Designing a minibinder against DNA polymerase III subunit chi

Our target is DNA polymerase III subunit chi from Alphaproteobacteria.

Target sequence: MDIVFYQLTATSMEKTLPKLLEKAYDAGQRAVVLVDSEERLAVLNASLWTYSTLAFLPHGCEKDSAGNADRQPIWLTTRFENPNQADVLVITSGETVTRDDLGFQKCLDIFDGNNQDTLDQARLRAQSYQEKGHTCTYWRQTLQGQWENLRL

Starting minibinder sequence: PSKEYIRLSKKLDEIQDEMVKVLELPKSPEKEKKYQEVLKKAFELHDEIKEAVKRTGSEEAIKLMGRLKIALRYFYNTNDPEKFKRIVEAYQ

Folding the sequences together gives this model.
Amino acid sequence: MDIVFYQLTATSMEKTLPKLLEKAYDAGQRAVVLVDSEERLAVLNASLWTYSTLAFLPHGCEKDSAGNADRQPIWLTTRFENPNQADVLVITSGETVTRDDLGFQKCLDIFDGNNQDTLDQARLRAQSYQEKGHTCTYWRQTLQGQWENLRL
Amino acid sequence: PSKEYIRLSKKLDEIQDEMVKVLELPKSPEKEKKYQEVLKKAFELHDEIKEAVKRTGSEEAIKLMGRLKIALRYFYNTNDPEKFKRIVEAYQ
Repeated sequence: MDIVFYQLTATSMEKTLPKLLEKAYDAGQRAVVLVDSEERLAVLNASLWTYSTLAFLPHGCEKDSAGNADRQPIWLTTRFENPNQADVLVITSGETVTRDDLGFQKCLDIFDGNNQDTLDQARLRAQSYQEKGHTCTYWRQTLQGQWENLRL
Repeated sequence: PSKEYIRLSKKLDEIQDEMVKVLELPKSPEKEKKYQEVLKKAFELHDEIKEAVKRTGSEEAIKLMGRLKIALRYFYNTNDPEKFKRIVEAYQ
């Protein structure tokens, strides 16, 4: 599996996640977004509807779209599942991916680089993934909001 | 209001009516076909309104975008035509 880390510096999850999902959506890819609580899921769900005046980014979750998961190009969930035949798994809360049986080809691991504990835990996840033979790519956001590739 | 706004607003009203009619259909391959046809029209209208906003920046074009995005959101998310109608009417 390809694991891509996104270290946030200048922008929040709520500003960054929609941009990354747009890129996947425009490329014809489908995504699952894993969130650690229903409260956090509701915040991100609302952000995806409102982040842009012009963009429309279709997405759903169990509360909004029960029975229609297979129609959604982007599915927000608190469970490790793939009900929309997604290619991409997006981790928002530092969950370690331990299963490979759900069909994901790629994982985006987005984390807060301004929190030292979160940064340390992301580095431990990257090491663990590499030891298991996964390919890891690491992007760090500059203070100007640009992305730079790091070799770890 | 501009002639472009009147034309786009009329297209949006027609698409919203088509969305309601699709949601009223019982589950069938025919419903799914019509669902995809209406969705295609809605994304084409989305492109038209997006270009109008980029060209003019007008408040009227921005309001149409908001109305369309609400209609699309709930067309994706609900199977209930009465809920859909109440929501789109509230955003008129």

Every structure and binding outcome here is a computer prediction, not a measurement.

1. We begin with K54E+L72A, which appears highly detrimental to predicted binding. In the starting design, Lys54 on helix 2 rests against the target's Leu54, and Leu72 on helix 3 against the target's Phe56. With both edited, the binder cannot be placed reliably. Shrinking the leucine may remove hydrophobic support, but a charge is reversed at the same time, so we cannot assign the blame. We keep the starting design.

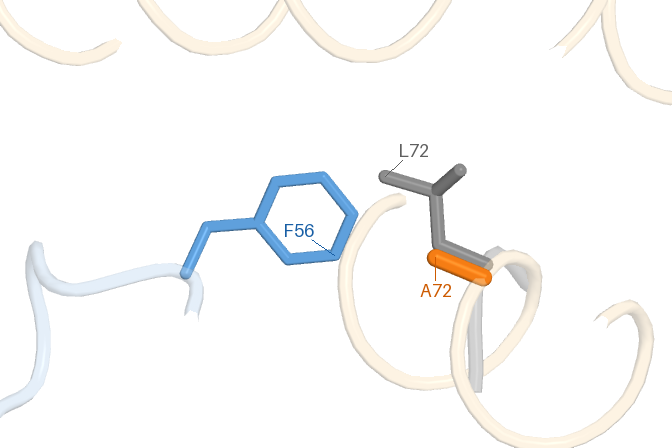
L72A beside the target's Phe56, with the old side chain in gray, the new one in orange and the target in blue. Throughout, dashed lines are the polar contacts of just the one model drawn; a bond that most other predictions lack is treated as absent in the text.

2. The F43H form of the binder is predicted to grip the target more tightly. Phe43, on helix 2, lies against the target's Phe56, and histidine does the same. A smaller, more polar ring can still offer a flat face to an aromatic neighbor, though the contacts do not explain why it does better. We carry F43H forward.

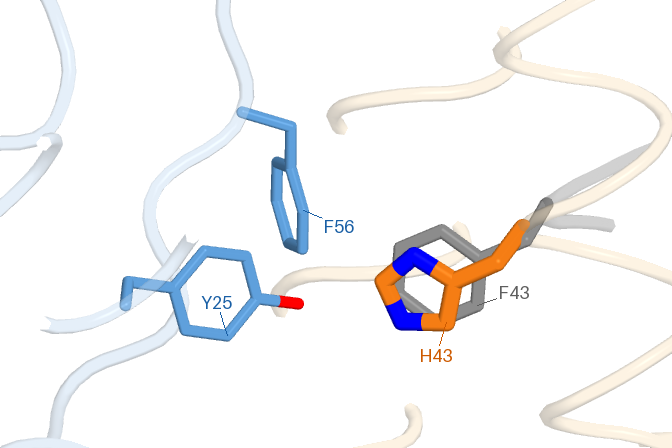
F43H with the target's Tyr25 and Phe56.

3. The Y76F variant's modelled binding falls far below that of the best design so far. Tyr76, on helix 3, touches the target's Phe56 and Pro58, and its backbone hydrogen bonds to the target's Gln72. Phenylalanine keeps the latter two but trades Phe56 for the target's Pro73. The binder's Lys69 also loses Phe56, while its His43 gains contact and a hydrogen bond with the target's Tyr25. Perhaps the hydroxyl helps seat the ring. Tyrosine stays.

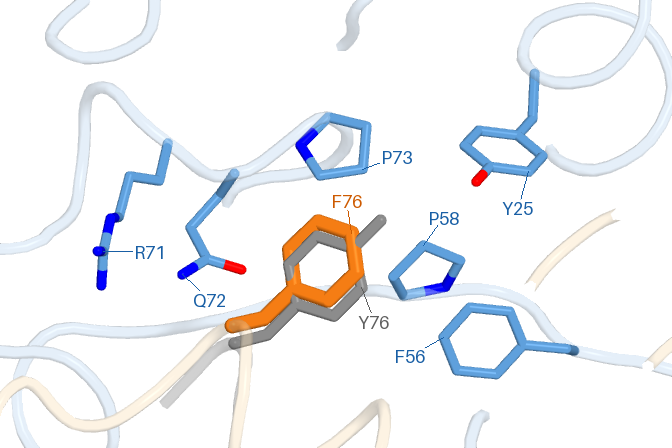
Y76F among the target's Tyr25, Phe56, Pro58 and Pro73.

4. V53M+N79Q appears detrimental to computed binding. Met53, on helix 2, reaches the target's Leu54 as valine did, but the binder's Lys54 and Met65 lose that leucine, possibly crowded out by the longer side chain. In a binder loop, Asn79 hydrogen bonds to the target's Asn68, whereas glutamine only grazes that residue and the target's Arg71. Either change could be costly, and we keep neither.

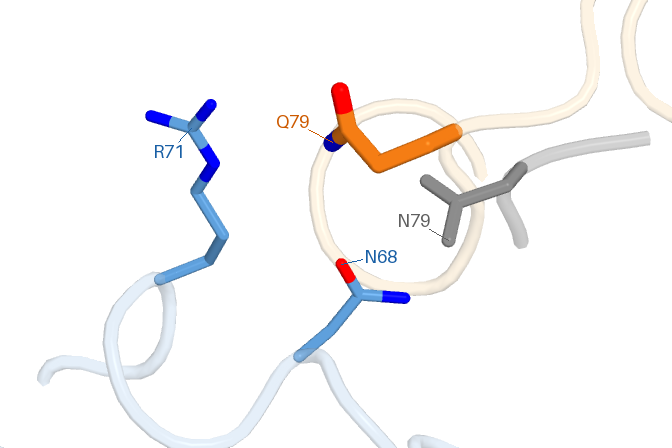
N79Q near the target's Asn68 and Arg71.

5. The V20L+H43Y form is expected to grip the target less tightly. Position 20, on helix 1, makes no lasting target contact as valine or leucine. The binder's Tyr43 stays against the target's Phe56 and adds a hydrogen bond to the target's Tyr25, so the contacts leave the decline unexplained. An added hydrogen bond does not guarantee a better design, and we drop both edits.

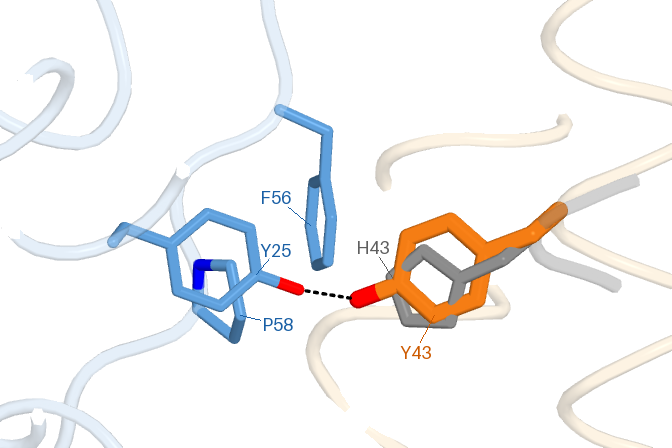
H43Y with the target's Tyr25, Phe56 and Pro58.

6. The K69F+Y76Q variant greatly underperforms the best design so far in predicted binding. Lys69, on helix 3, hydrogen bonds to the target backbone at Ser52, Thr53 and Ala55, a job suited to an amino group on a long, flexible chain. Phenylalanine cannot donate those bonds, and glutamine at 76 removes the ring that met the target's Phe56 and Pro58. No dependable arrangement emerges, and either loss might be responsible. We discard the pair.

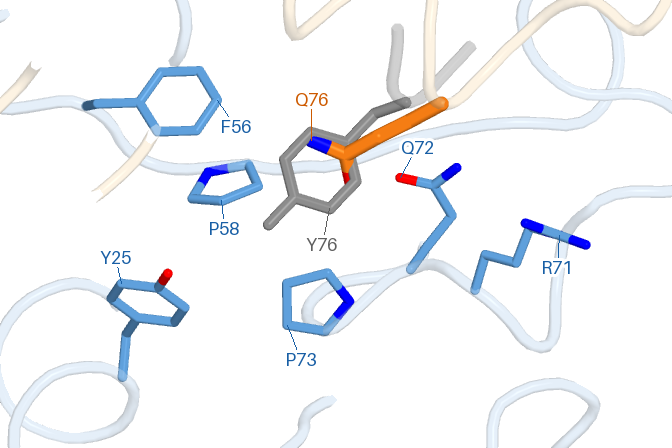
Y76Q among the target's Phe56, Pro58, Gln72 and Pro73.

7. N77W+F84L appears beneficial to modelled binding. Asn77, on helix 3, hydrogen bonds to the target's Ser65 and Gln72. Tryptophan instead lies against the target's Trp49, Asp64 and Ser65 and bonds to the target backbone at His59, while its own backbone bonds to the target's Asn68. A ring bearing a hydrogen bond donor plausibly suits this partly polar patch. Position 84, on helix 4, has no stable target contact either way, but could contribute indirectly. Both edits go forward.

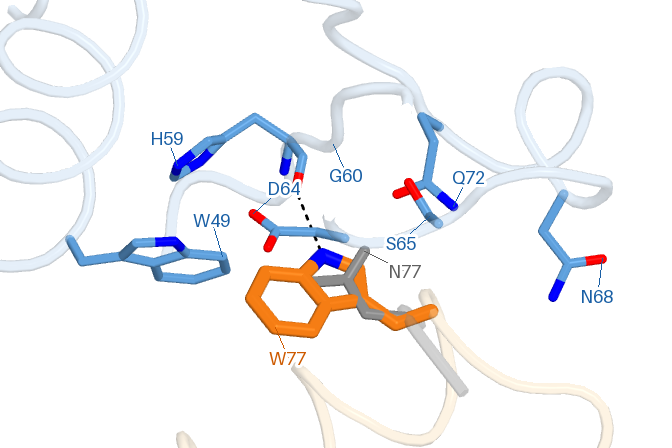
N77W with the target's Trp49, His59, Asp64, Ser65, Asn68 and Gln72.

8. The Y35G+Y76F form is predicted to hold the target far less tightly. Glycine on helix 2 gives up Tyr35's contact with the target's Arg71, and the binder's Glu32 loses its salt bridge to that arginine. Phe76 again leaves the target's Phe56. New bonds form from the binder backbone at 75 and 76 to Arg71, and from His43 to the target's Tyr25, without rescuing the variant. Y76F already hurts alone, so glycine's share is uncertain. Neither is kept.

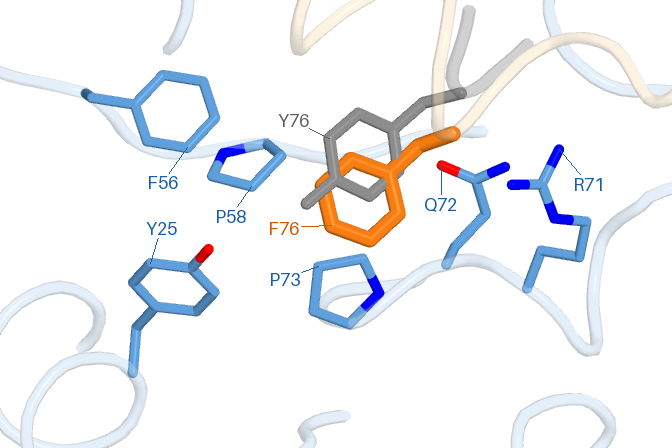
Y76F beside the target's Tyr25, Phe56, Pro58 and Arg71.

9. The M65W+N79Y variant's computed binding trails the best design so far by a wide margin. Met65, on helix 3, normally touches the target's Leu54, and the binder's Asn79 bonds to the target's Asn68. With large aromatic side chains at both positions, the binder's placement becomes uncertain. Excess bulk at either site could be the reason, and we leave both as they were.

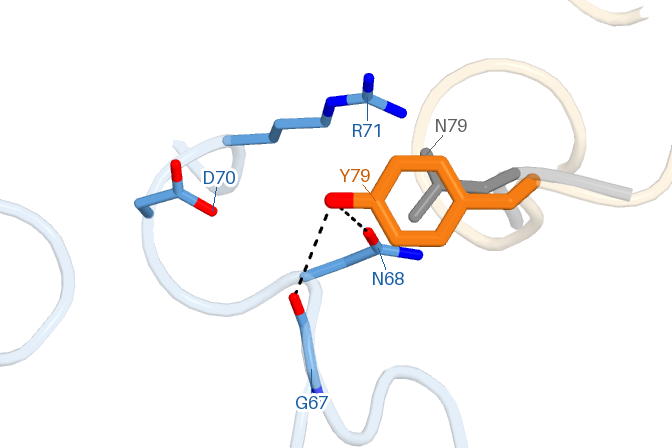
N79Y near the target's Gly67, Asn68, Asp70 and Arg71.

10. I62M+K69S appears harmful to predicted binding. On helix 3, position 62 loses its faint contact with the target's Thr53. Ser69 still touches the target's Phe56, but lysine's bonds to the target backbone disappear, as does the bond from the binder's His46 to the backbone of the target's Leu54. Serine can donate a hydrogen bond, but is probably too short to reach. We set both edits aside.

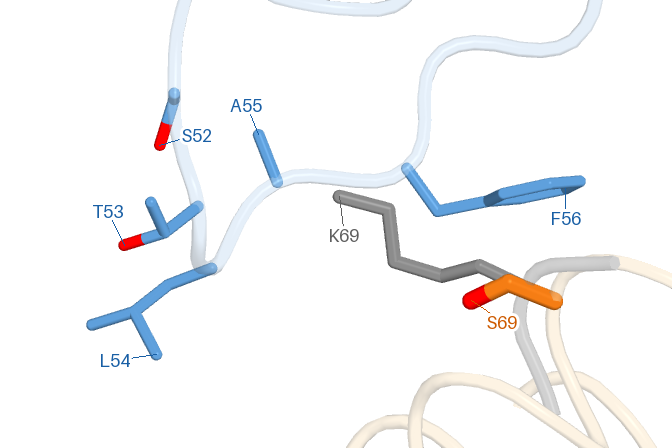
K69S beside the target loop from Ser52 to Phe56.

11. The K50E+K69E form is expected to grip the target much less tightly. Lys50, on helix 2, leans on the target's Leu54, while Lys69 bonds to the backbone of the same loop. With glutamates there, we get no trustworthy bound structure. A carboxylate facing backbone carbonyl oxygens is a likely mismatch at 69, although position 50 may matter too. The lysines stay.

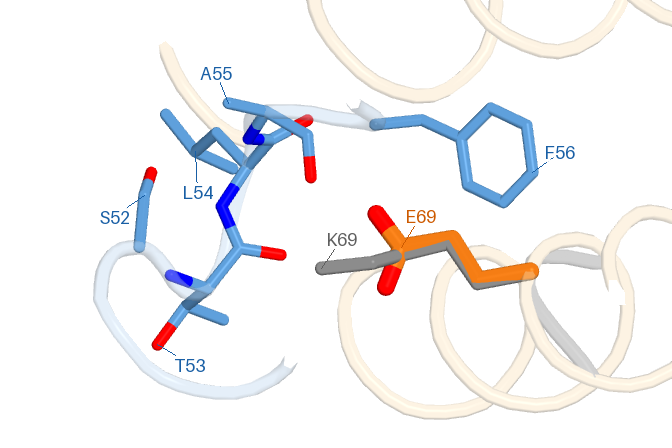
K69E, with the variant overlaid on the earlier design's pose, beside the target's Ser52 to Phe56.

12. The R73D variant falls far short of the best design so far in modelled binding. Arg73, on helix 3, lies against the target's Trp49, and this edit alone leaves the binder without a convincing position. A long, positive side chain generally pairs well with tryptophan's electron-rich ring, and the short, negative aspartate probably lacks both the reach and the attraction. We retain arginine.

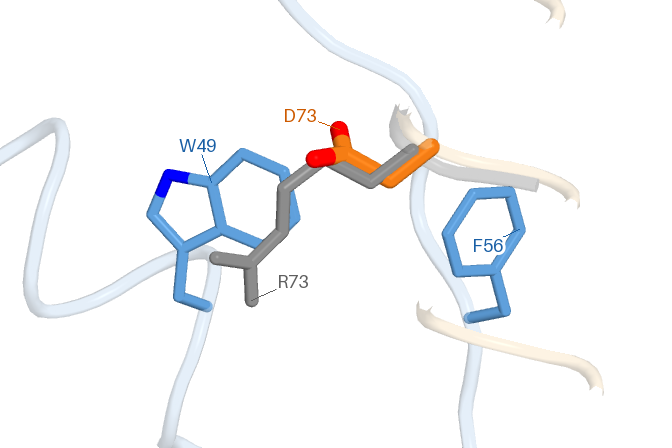
R73D with the target's Trp49 and Phe56.

13. I62L+W77H appears favorable for computed binding. Leu62 only brushes the target's Thr53, as isoleucine did. His77 gives up the target's Trp49 but preserves the hydrogen bonds with the target's His59 and Asn68 and the contacts with its Asp64 and Ser65. Histidine may supply the useful ring donor with less bulk, though this pair does not separate the two edits. We carry both forward.

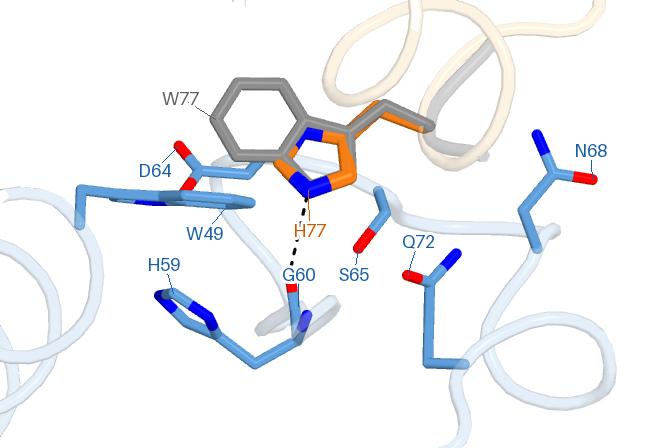
W77H among the target's Trp49, His59, Asp64, Ser65 and Asn68.

14. The L72V form is predicted to grip the target far less tightly. Valine, on helix 3, keeps leucine's contact with the target's Phe56 and adds the target's Pro58. However, the binder's Lys69 and Tyr76 both lose Phe56, and Tyr76 picks up the target's Arg71. The shorter side chain, branched close to the backbone, seems to disturb how its neighbors fit around the target's ring. Leucine stays.

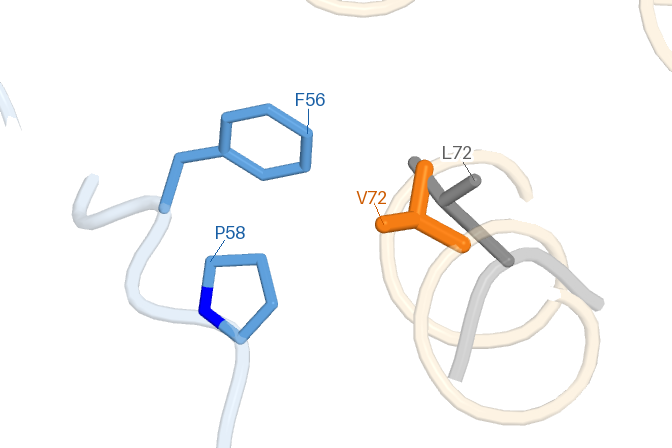
L72V beside the target's Phe56 and Pro58.

15. The Y76F variant, now made with His77 next door, greatly underperforms the best design so far in predicted binding. This time phenylalanine retains all of tyrosine's target partners: Phe56, Pro58, Gln72 and Pro73. The binder's His77 loses the target's Ser65, and its His43 again engages the target's Tyr25. Losing Phe56 therefore cannot be the general explanation. The hydroxyl seems to matter in a way the contacts do not reveal, and we keep it.

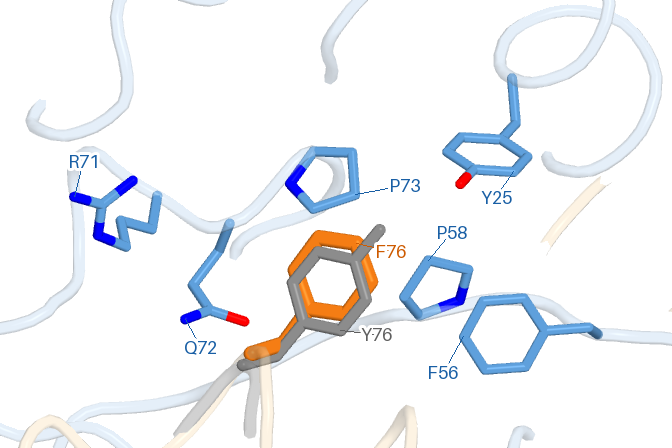
Y76F with the target's Tyr25, Phe56, Pro58, Gln72 and Pro73.

16. E32K+Y76E appears severely detrimental to modelled binding. Glu32, on helix 2, forms a salt bridge with the target's Arg71, which lysine would be expected to repel. Glutamate at 76 puts a charge where a ring met the target's nonpolar Phe56, Pro58 and Pro73. Either mismatch could explain why no clear binding mode emerges, and we take neither edit.

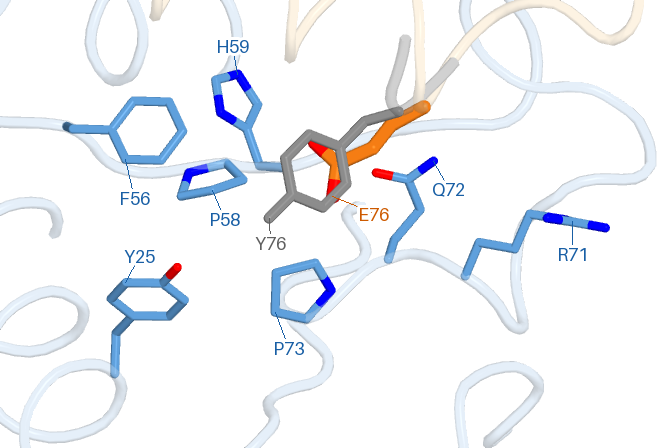
Y76E among the target's Phe56, Pro58, Arg71 and Pro73.

17. The K69M+N79W form is computed to hold the target less tightly. Met69 keeps contact with the target's Phe56 but cannot make lysine's hydrogen bonds, and the binder's Met65 slips off the target's Leu54. Trp79 preserves the bond to the target's Asn68 and adds contact with its Arg71. As with serine at 69, the missing amino group is a plausible cause, though it is not isolated. Both edits are dropped.

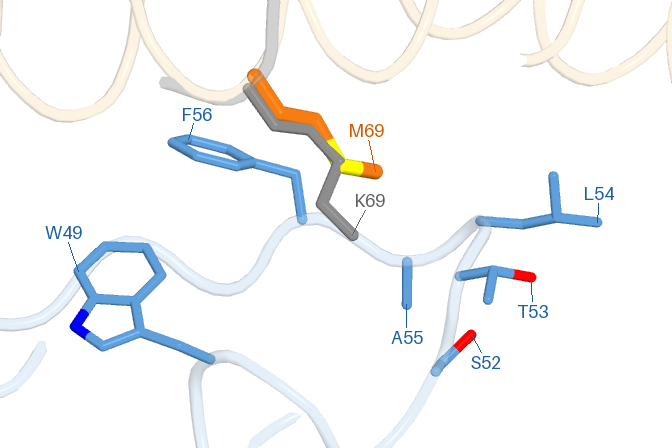
K69M with the target's Trp49 and Ser52 to Phe56.

18. The K54E+L62I variant's predicted binding roughly parallels that of the best design so far. Glu54 rests against the target's Leu54 as lysine did, and Ile62 skims the target's Thr53 as leucine did. The contact at 54 may depend on the side chain's carbon stem more than its charge. This hints that L72A drove the loss in variant 1 and W77H the gain in variant 13, although the present edits could offset each other. We adopt neither.

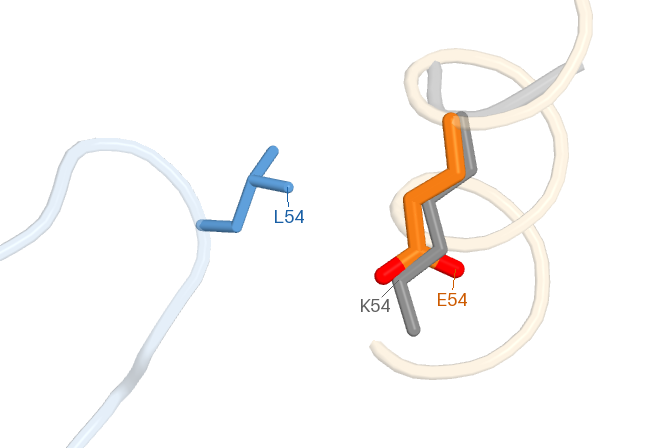
The binder's K54E beside the target's Leu54.

The overall best is variant 13, which carries F43H+I62L+N77H+F84L relative to the start. It is predicted to bind far better than the starting design, with a confidently modelled interface.

Final sequence: PSKEYIRLSKKLDEIQDEMVKVLELPKSPEKEKKYQEVLKKAHELHDEIKEAVKRTGSEEALKLMGRLKIALRYFYHTNDPEKLKRIVEAYQ

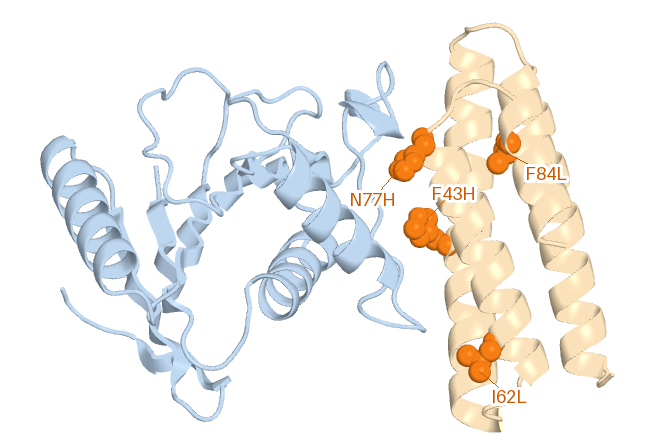
The whole final complex, with the target in pale blue, the binder in pale orange and side chains that differ from the start as orange spheres.

So what does this target want from a binder? The predictions favor helices 2 and 3 gathered around the target loop that carries Leu54 and Phe56. The binder's Lys50, Val53, Lys54 and Met65 offer hydrocarbon surface to that leucine, while its His43, His46, Lys69, Leu72 and Tyr76 surround the phenylalanine. Single edits give the firmest preferences: histidine over phenylalanine at 43, leucine over valine at 72, tyrosine over phenylalanine at 76, and arginine over aspartate at 73, facing the target's Trp49.

Paired edits suggest the rest. The predictions favor a long hydrogen bond donor, lysine, at 69 for the target's loop backbone, and a ring with a donor at 77, probably best as histidine, for the backbone of the target's His59. They also favor keeping the compact Asn79 beside the target's Asn68, and the acidic Glu32 and aromatic Tyr35 beside its Arg71. Binder positions 54 and 62 seem more forgiving. The predictions argue against acidic side chains at 69, 73 or 76, against shortening Leu72, and, more tentatively, against extra bulk at 53, 65 or 79. They also advise against removing the Tyr76 hydroxyl, even when the ring's contacts look unchanged.